How does an antibody grip a surface where opposite charges sit beside greasy side chains? That is the problem posed by this largely helical site on a DUF3263 domain-containing protein from Rhodococcus. Covering a charged group strips away its water, so a binder must supply polar partners while also fitting the nonpolar surface next door.

The target sequence: MDSYEEALLDFALRWSGYGGGEDFIFTEFGIPPTTFYQRVLDLVEKRFATLLDTPTREHLRRHCVAKLDCPPMMA

The starting antibody Fv: VH: EVQLVESGGGLVQPGRSLKLSCLASGSSLSIYWMKWIRQAPGKGLEWVASISRAGGYTYYADTVKGRFTISRDNARNTLYLQMTSLRSEDTALYYCAAESPWSPYNSLSFWGPGTVVTVSS VL: EIVLTQSPTTMAASPGEKVTLNCLASSSVKYMTWYQQKSGASPKLWIYGTSNLASGVPNRFSGSGSGTSYSLAISSMEAEDVATYYCLHDSSRTPSTFGAGTKLELK

Computed backbone of the complex, before any changes:
Amino acid sequence: MDSYEEALLDFALRWSGYGGGEDFIFTEFGIPPTTFYQRVLDLVEKRFATLLDTPTREHLRRHCVAKLDCPPMMA
Amino acid sequence: EVQLVESGGGLVQPGRSLKLSCLASGSSLSIYWMKWIRQAPGKGLEWVASISRAGGYTYYADTVKGRFTISRDNARNTLYLQMTSLRSEDTALYYCAAESPWSPYNSLSFWGPGTVVTVSS
Amino acid sequence: EIVLTQSPTTMAASPGEKVTLNCLASSSVKYMTWYQQKSGASPKLWIYGTSNLASGVPNRFSGSGSGTSYSLAISSMEAEDVATYYCLHDSSRTPSTFGAGTKLELK
Repeated sequence: MDSYEEALLDFALRWSGYGGGEDFIFTEFGIPPTTFYQRVLDLVEKRFATLLDTPTREHLRRHCVAKLDCPPMMA
Repeated sequence: EVQLVESGGGLVQPGRSLKLSCLASGSSLSIYWMKWIRQAPGKGLEWVASISRAGGYTYYADTVKGRFTISRDNARNTLYLQMTSLRSEDTALYYCAAESPWSPYNSLSFWGPGTVVTVSS
Repeated sequence: EIVLTQSPTTMAASPGEKVTLNCLASSSVKYMTWYQQKSGASPKLWIYGTSNLASGVPNRFSGSGSGTSYSLAISSMEAEDVATYYCLHDSSRTPSTFGAGTKLELK
């Protein structure tokens, strides 16, 4: 896992219990929230996120799926 | 909950090197951002270095840049601080501390008891 | 780079008195974190995200502030509150910086 992928997972983990942090995603990563959640979802589903236990990966997967099913409003 | 125990401190002469270790138990180190914090006798807390969960990001206080290297071995559940070119102002109690992994508020929730480094001629 | 200035450097309070400790940041920050350290012990997380009490912190403690000005308050001083209190702001994009601490003593 490279440092960019680590940063994506770190942000998602920190914010998942606090509404997801959508307002800061573009400032932090230069990408839209939908792209961010898709990339995090790809990481947890492709097993690149090996630093997380199974309950934590499943929590993060559900969080990303929920955000992609109801995309954050673009500012 | 993670428990942290530092080791490797001691009395060394100026200009020498020392490597500190911080062993984690009760939880995998890999989920934590880790920091070294030091406290000189009778003084306040001073941040020394930080390292991300997988080690992709490292940050250093200006006072230690180029002399200290933070690293981690997640397979051994251990954090390290390699200190070189030690100076008398590096004399302190060195804590390792773990940042809560689930909060956007950076907060050091878990601390070890510290290991003493004394740099004296 | 953010410099945190804590005031007062030392404060003494009698049991039951209200205590307010201040932390001034050199530039605006989004939140403040506070640590309690008793003599001979490791620091403990006390208040995070400006106003959230860490686990086990008595309800007589509170945190407040915004922008550059933050405070930790004790509504009624107790002997067990004798400690040094440090403020800290940390973010993924700036180096961590502790204030110099406020030593709270019993009068």

Every structure and binding verdict here comes from computation, not experiment. Each design modifies the incumbent, the best binder so far, and is judged against it. Antibody residues are marked heavy or light and numbered sequentially along each chain.

## Design 1: heavy N106E

Heavy N106, in CDR-H3, only grazes target R14. What happens when N106E puts an acid near that arginine?

Prediction: The substitution is damaging. No reliable pose emerges, so the cause is unclear, but a nearby opposite charge evidently does not guarantee a gain.

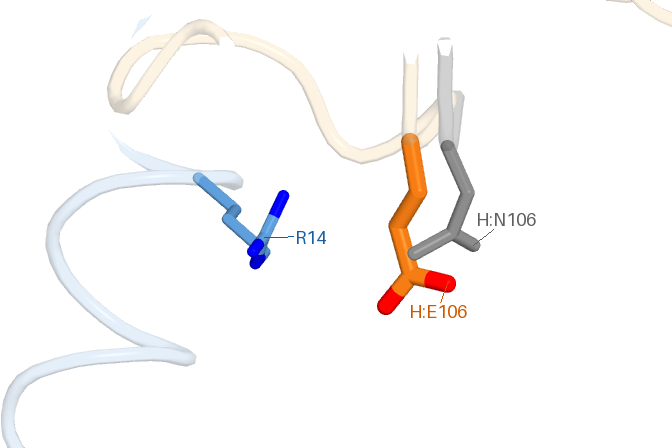
Heavy N106E near target R14, with the old side chain gray, the new one orange and the target blue. Here and below, any dashes link polar atoms that lie close in one sampled model; a bond that most other predictions lack is treated as absent in the text.

## Design 2: heavy E99D/N106G

Heavy E99 forms a salt bridge with target R14, which heavy N106 brushes. How does shortening both with E99D/N106G play out?

Prediction: This pair is severely damaging, and its placement is uncertain. Aspartate may fall short of the arginine, or glycine may loosen the loop.

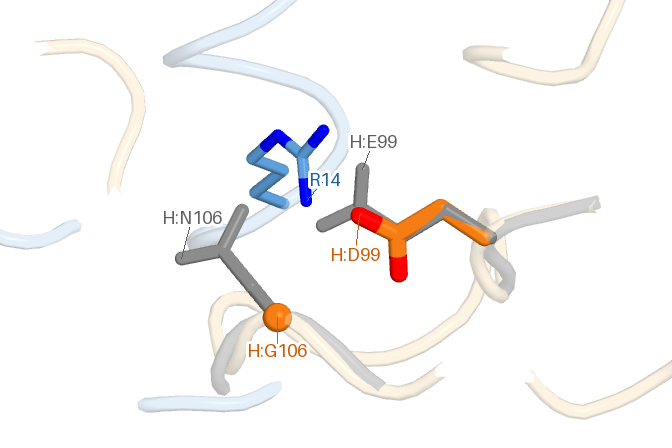
Heavy E99D/N106G beside target R14.

## Design 3: heavy W33R/G55R

In CDR-H1, heavy W33 rests against target D10 and hydrogen-bonds to it, while heavy G55 in CDR-H2 skims target E6. How do these acids receive two arginines, W33R/G55R?

Prediction: The change is strongly damaging, leaving no trustworthy pose. Losing the tryptophan ring or crowding the glycine position could outweigh any charge attraction.

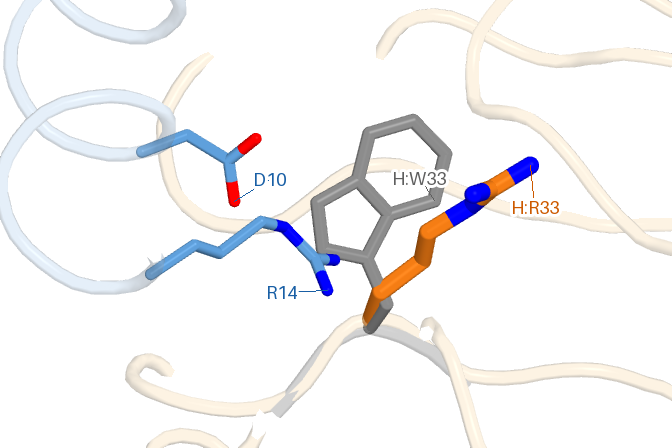
Heavy W33R with target D10 and R14.

## Design 4: heavy A54K

Heavy A54, in CDR-H2, lies against target E6 and hydrogen-bonds to it through its backbone. What does the positive charge of A54K do?

Prediction: Lysine is highly damaging. Its contacts cannot be placed with confidence, but it may be too long and polar for this spot.

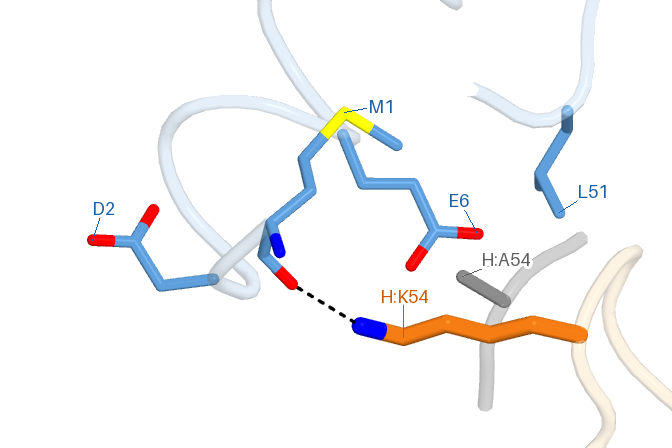
Heavy A54K among target M1, D2, E6 and L51.

## Design 5: heavy I31M/G56S

Heavy I31 in CDR-H1 just reaches target L51, and the backbone of heavy G56 in CDR-H2 hydrogen-bonds to target E6. What comes of I31M/G56S?

Prediction: The pair is advantageous and becomes the incumbent. Heavy S56 keeps the backbone bond, adds a side-chain bond to target E6 and leans on target S3. Heavy M31 only brushes target L52 and T56. The extra hydrogen bond is a plausible contributor, though neither substitution is tested alone.

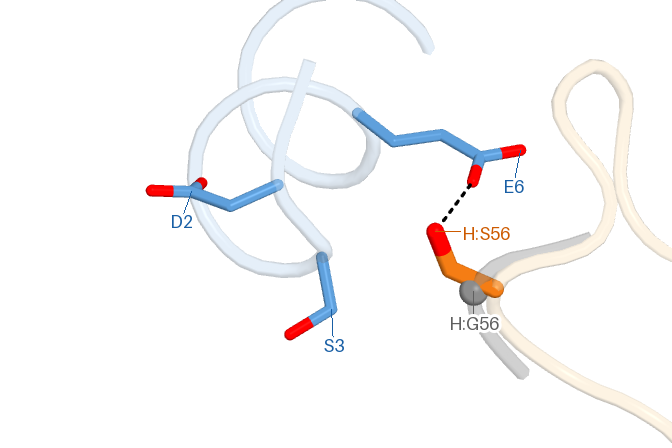
Heavy G56S with target D2, S3 and E6.

## Design 6: heavy S52I/Y105I

Heavy S52 in CDR-H2 hydrogen-bonds to target E6, and heavy Y105 in CDR-H3 sits against target Y18. Can the isoleucines of S52I/Y105I take their places?

Prediction: Together they are severely damaging, with no dependable pose. Isoleucine offers neither a hydroxyl nor an aromatic ring, and either loss could matter.

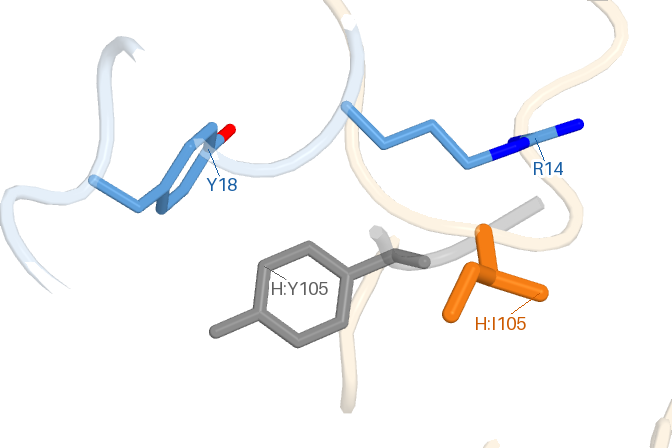
Heavy Y105I near target R14 and Y18.

## Design 7: heavy A54V

In the incumbent, heavy A54 touches target E6 and L51, with its backbone bonded to the former. Is there room for A54V?

Prediction: Valine is tolerated, an essentially neutral change that leaves the incumbent in place. It keeps the backbone bond and contacts target M1 and E6, while heavy S56 also settles against that glutamate. Trading target L51 for M1 may be an even exchange.

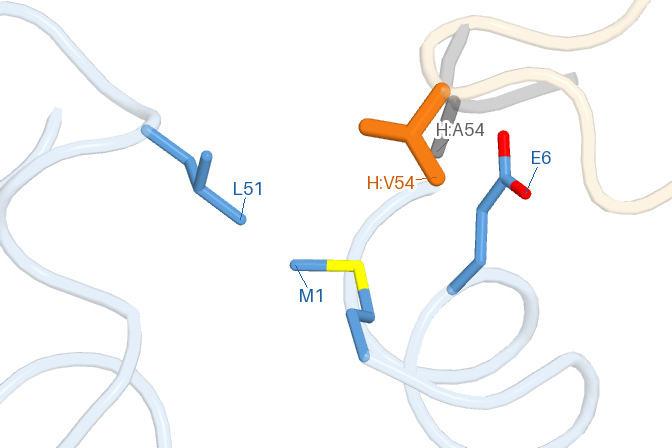
Heavy A54V among target M1, E6 and L51.

## Design 8: heavy R53K/S103P

Heavy R53 in CDR-H2 salt-bridges target D10, lies along target L13 and makes a backbone bond to target E6. It also sits near the like charge of target R14, which the backbone of heavy S103 hydrogen-bonds. How does R53K/S103P fare?

Prediction: The combination is very damaging, and its geometry is unresolved. Lysine lacks arginine's broad, flat bonding group, and proline may distort CDR-H3.

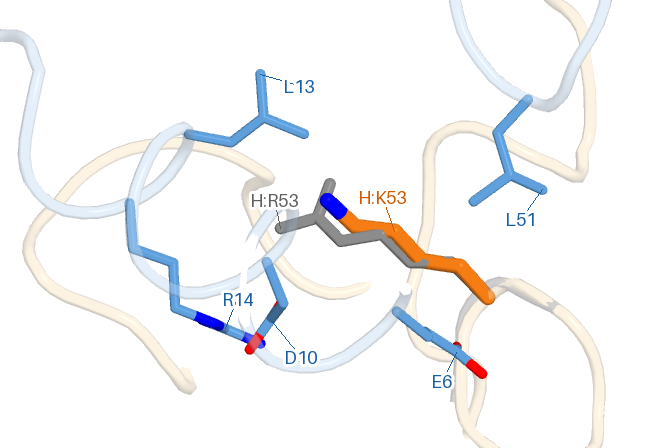
Heavy R53K with target E6, D10, L13, R14 and L51.

## Design 9: heavy S100V/P104D

Within CDR-H3, heavy S100 grazes target R14, and heavy P104 nestles against target W15 and Y18. What is the effect of S100V/P104D?

Prediction: It is strongly damaging and yields no convincing pose. Aspartate is probably a poor replacement for a rigid, nonpolar ring beside two aromatics, although valine may share the blame.

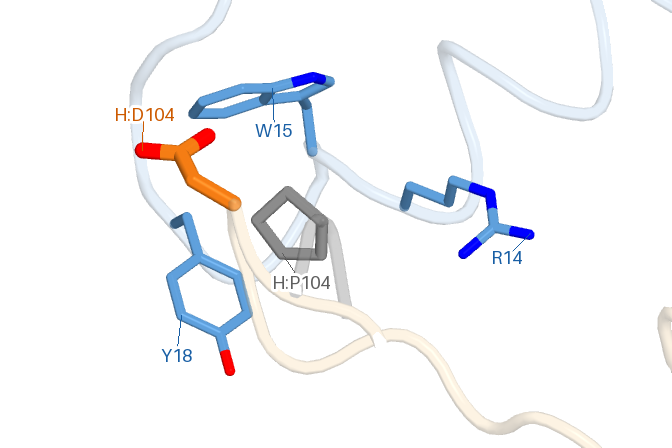
Heavy P104D beside target R14, W15 and Y18.

## Design 10: heavy S103Y

Heavy S103 meets target R14 through a backbone hydrogen bond. What does the larger side chain of S103Y bring?

Prediction: On balance, tyrosine is damaging. It reaches target Y18, and heavy M31 gains contact with target D53, but the backbone bond disappears and heavy R53 leaves target L13. Accommodating the ring seems to cost more than it returns.

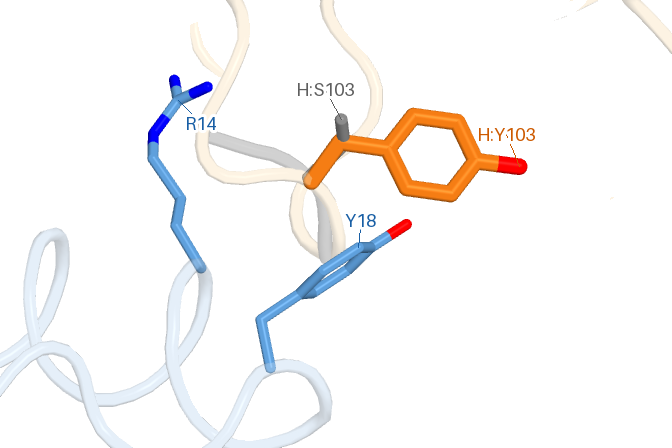
Heavy S103Y with target R14 and Y18.

## Design 11: heavy W33Y/R53G

Target D10 takes a hydrogen bond from heavy W33 and a salt bridge from heavy R53, which also contacts target E6 and L13. What if W33Y/R53G changes both partners?

Prediction: The result is severely damaging. No pose is reliable, but glycine cannot form the salt bridge, and tyrosine may not reproduce tryptophan's hydrogen bond.

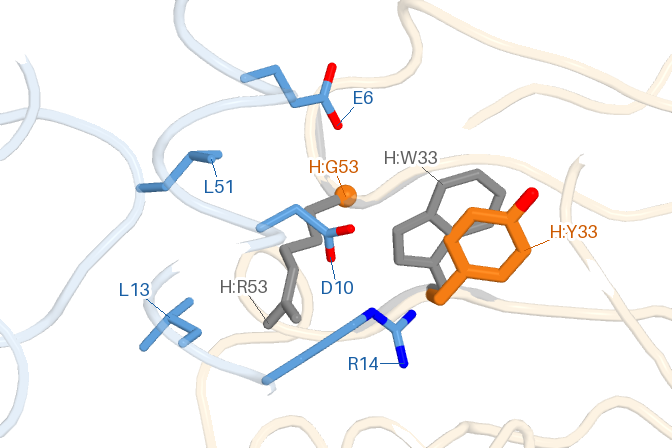
Heavy W33Y/R53G with target E6, D10, L13, R14 and L51.

## Design 12: heavy S52T/E99A

Heavy S52 hydrogen-bonds to target E6, while heavy E99 pairs with target R14. Where does S52T/E99A leave the binder?

Prediction: These substitutions are highly damaging and leave the binding mode uncertain. Alanine removes the arginine's charge partner, and threonine's extra methyl might crowd CDR-H2.

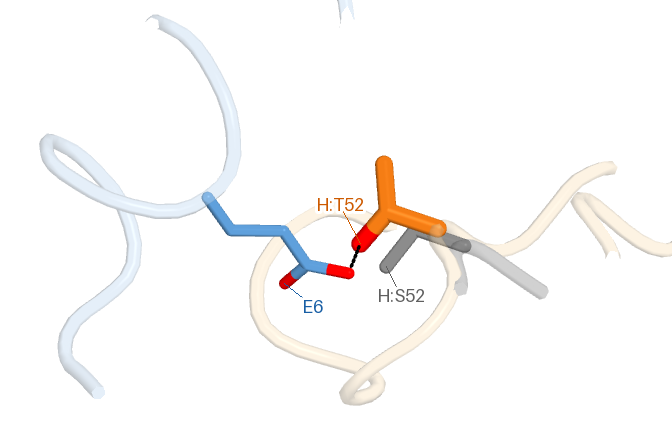
Heavy S52T beside target E6.

## Design 13: heavy A54S

Heavy A54 contacts target E6 and L51, with a backbone bond to the glutamate. Does the hydroxyl of A54S suit this setting?

Prediction: Serine is damaging here. It adds a hydrogen bond to target E6, while heavy S100 gains a backbone bond to target R14 and heavy S103 meets target Y18. However, alanine's packing goes, as do the heavy S56 backbone bond to target E6 and the heavy R53 contact with target L13. Taken with lysine and valine, this suggests a preference for small, nonpolar side chains.

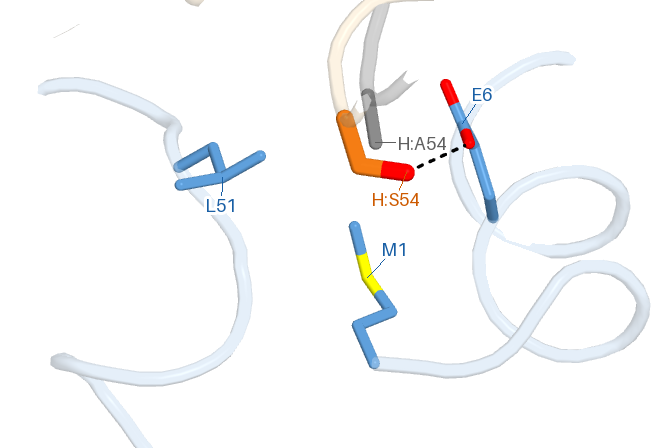
Heavy A54S among target M1, E6 and L51.

## Design 14: heavy S52G/S103P

Heavy S52 bonds to target E6 through its hydroxyl, and heavy S103 to target R14 through its backbone. What follows from S52G/S103P?

Prediction: Replacing both is strongly damaging, with no clear pose. The missing hydroxyl, proline's backbone constraint or both could be responsible.

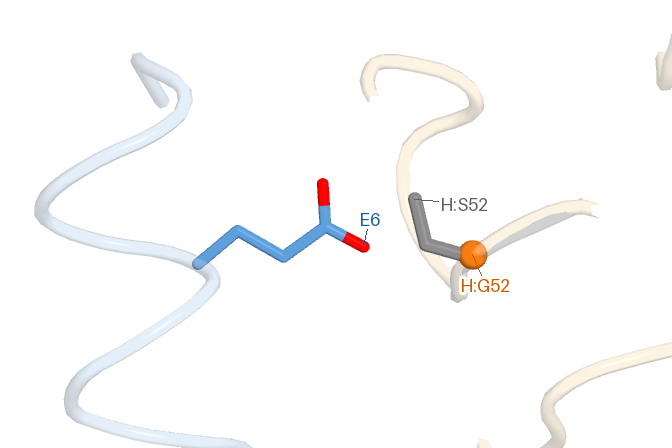
Heavy S52G beside target E6.

## Design 15: heavy W102L

Heavy W102, in CDR-H3, rests on target L13. How does the smaller hydrophobic side chain of W102L compare?

Prediction: Leucine is strongly advantageous, and this design becomes the incumbent. The contact with target L13 remains, while heavy M31 now packs against target D53 and heavy S56 against target E6. Less bulk may let the loops seat better, though these modest contact changes do not fully explain so large a gain.

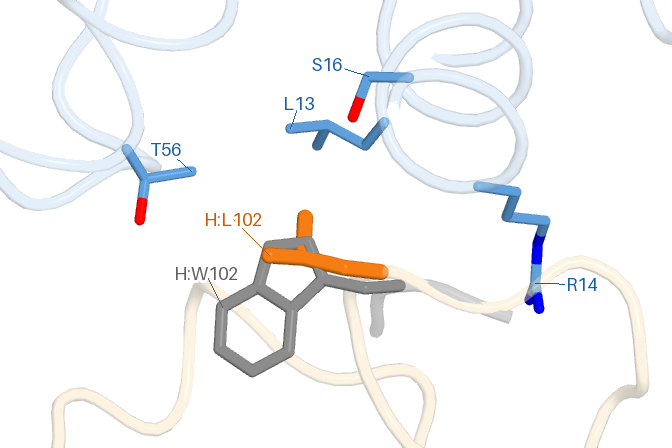
Heavy W102L with target L13, R14, S16 and T56.

## Design 16: heavy S30F/light R93Y

Heavy S30 in CDR-H1 touches target L51 and hydrogen-bonds to its backbone, while light R93 in CDR-L3 now only skims target E28. What do two aromatics, heavy S30F/light R93Y, do here?

Prediction: The pair is advantageous and takes over as incumbent. Heavy F30 gives up the hydrogen bond but nests among target M1, L9, L51 and L52, and light Y93 hydrogen-bonds to target D10. Heavy S103 replaces heavy Y105 against target Y18, while heavy S56 and Y57 lose packing with target E6 and A7, respectively. Both the covered nonpolar patch and the new polar bond may help, but their shares cannot be separated.

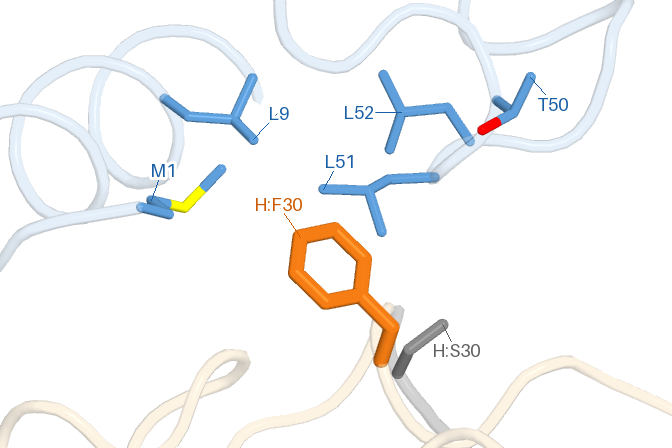
Heavy S30F among target M1, L9, T50, L51 and L52.

## What this target wants

Design 16 is the best overall, carrying heavy S30F/I31M/G56S/W102L and light R93Y. It is predicted to be far better than the start, with a confidently modelled interface.

Its sequence: VH: EVQLVESGGGLVQPGRSLKLSCLASGSSLFMYWMKWIRQAPGKGLEWVASISRAGSYTYYADTVKGRFTISRDNARNTLYLQMTSLRSEDTALYYCAAESPLSPYNSLSFWGPGTVVTVSS VL: EIVLTQSPTTMAASPGEKVTLNCLASSSVKYMTWYQQKSGASPKLWIYGTSNLASGVPNRFSGSGSGTSYSLAISSMEAEDVATYYCLHDSSYTPSTFGAGTKLELK

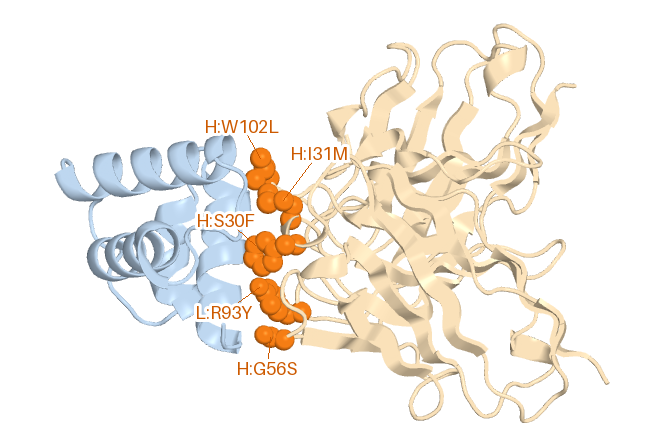
The final complex, with the target pale blue, the binder pale orange and side chains that differ from the start as orange spheres.

The predictions favor well-placed partners for three target charges. Target E6 takes hydroxyls from heavy S52 and S56, plus backbone bonds from CDR-H2. Target D10 pairs with heavy R53 and accepts hydrogen bonds from heavy W33 and light Y93. Target R14 is met by the acid of heavy E99, the backbone of heavy S103 and a hydrogen bond with light S92.

Around that polar core, the models favor nonpolar side chains sized to fit: alanine or valine at heavy 54, and leucine over tryptophan at heavy 102. The best design also sets heavy F30 in the methionine and leucine patch, keeps heavy P104 against target W15 and Y18, and holds target S3 with heavy Y57.

The predictions argue against lysine or serine at heavy 54, tyrosine at heavy 103, and adding a charge merely because its opposite is nearby. Every pair that replaces heavy W33, S52, R53, E99 or P104 also fares much worse, so these are sensible to preserve, although none is tested alone.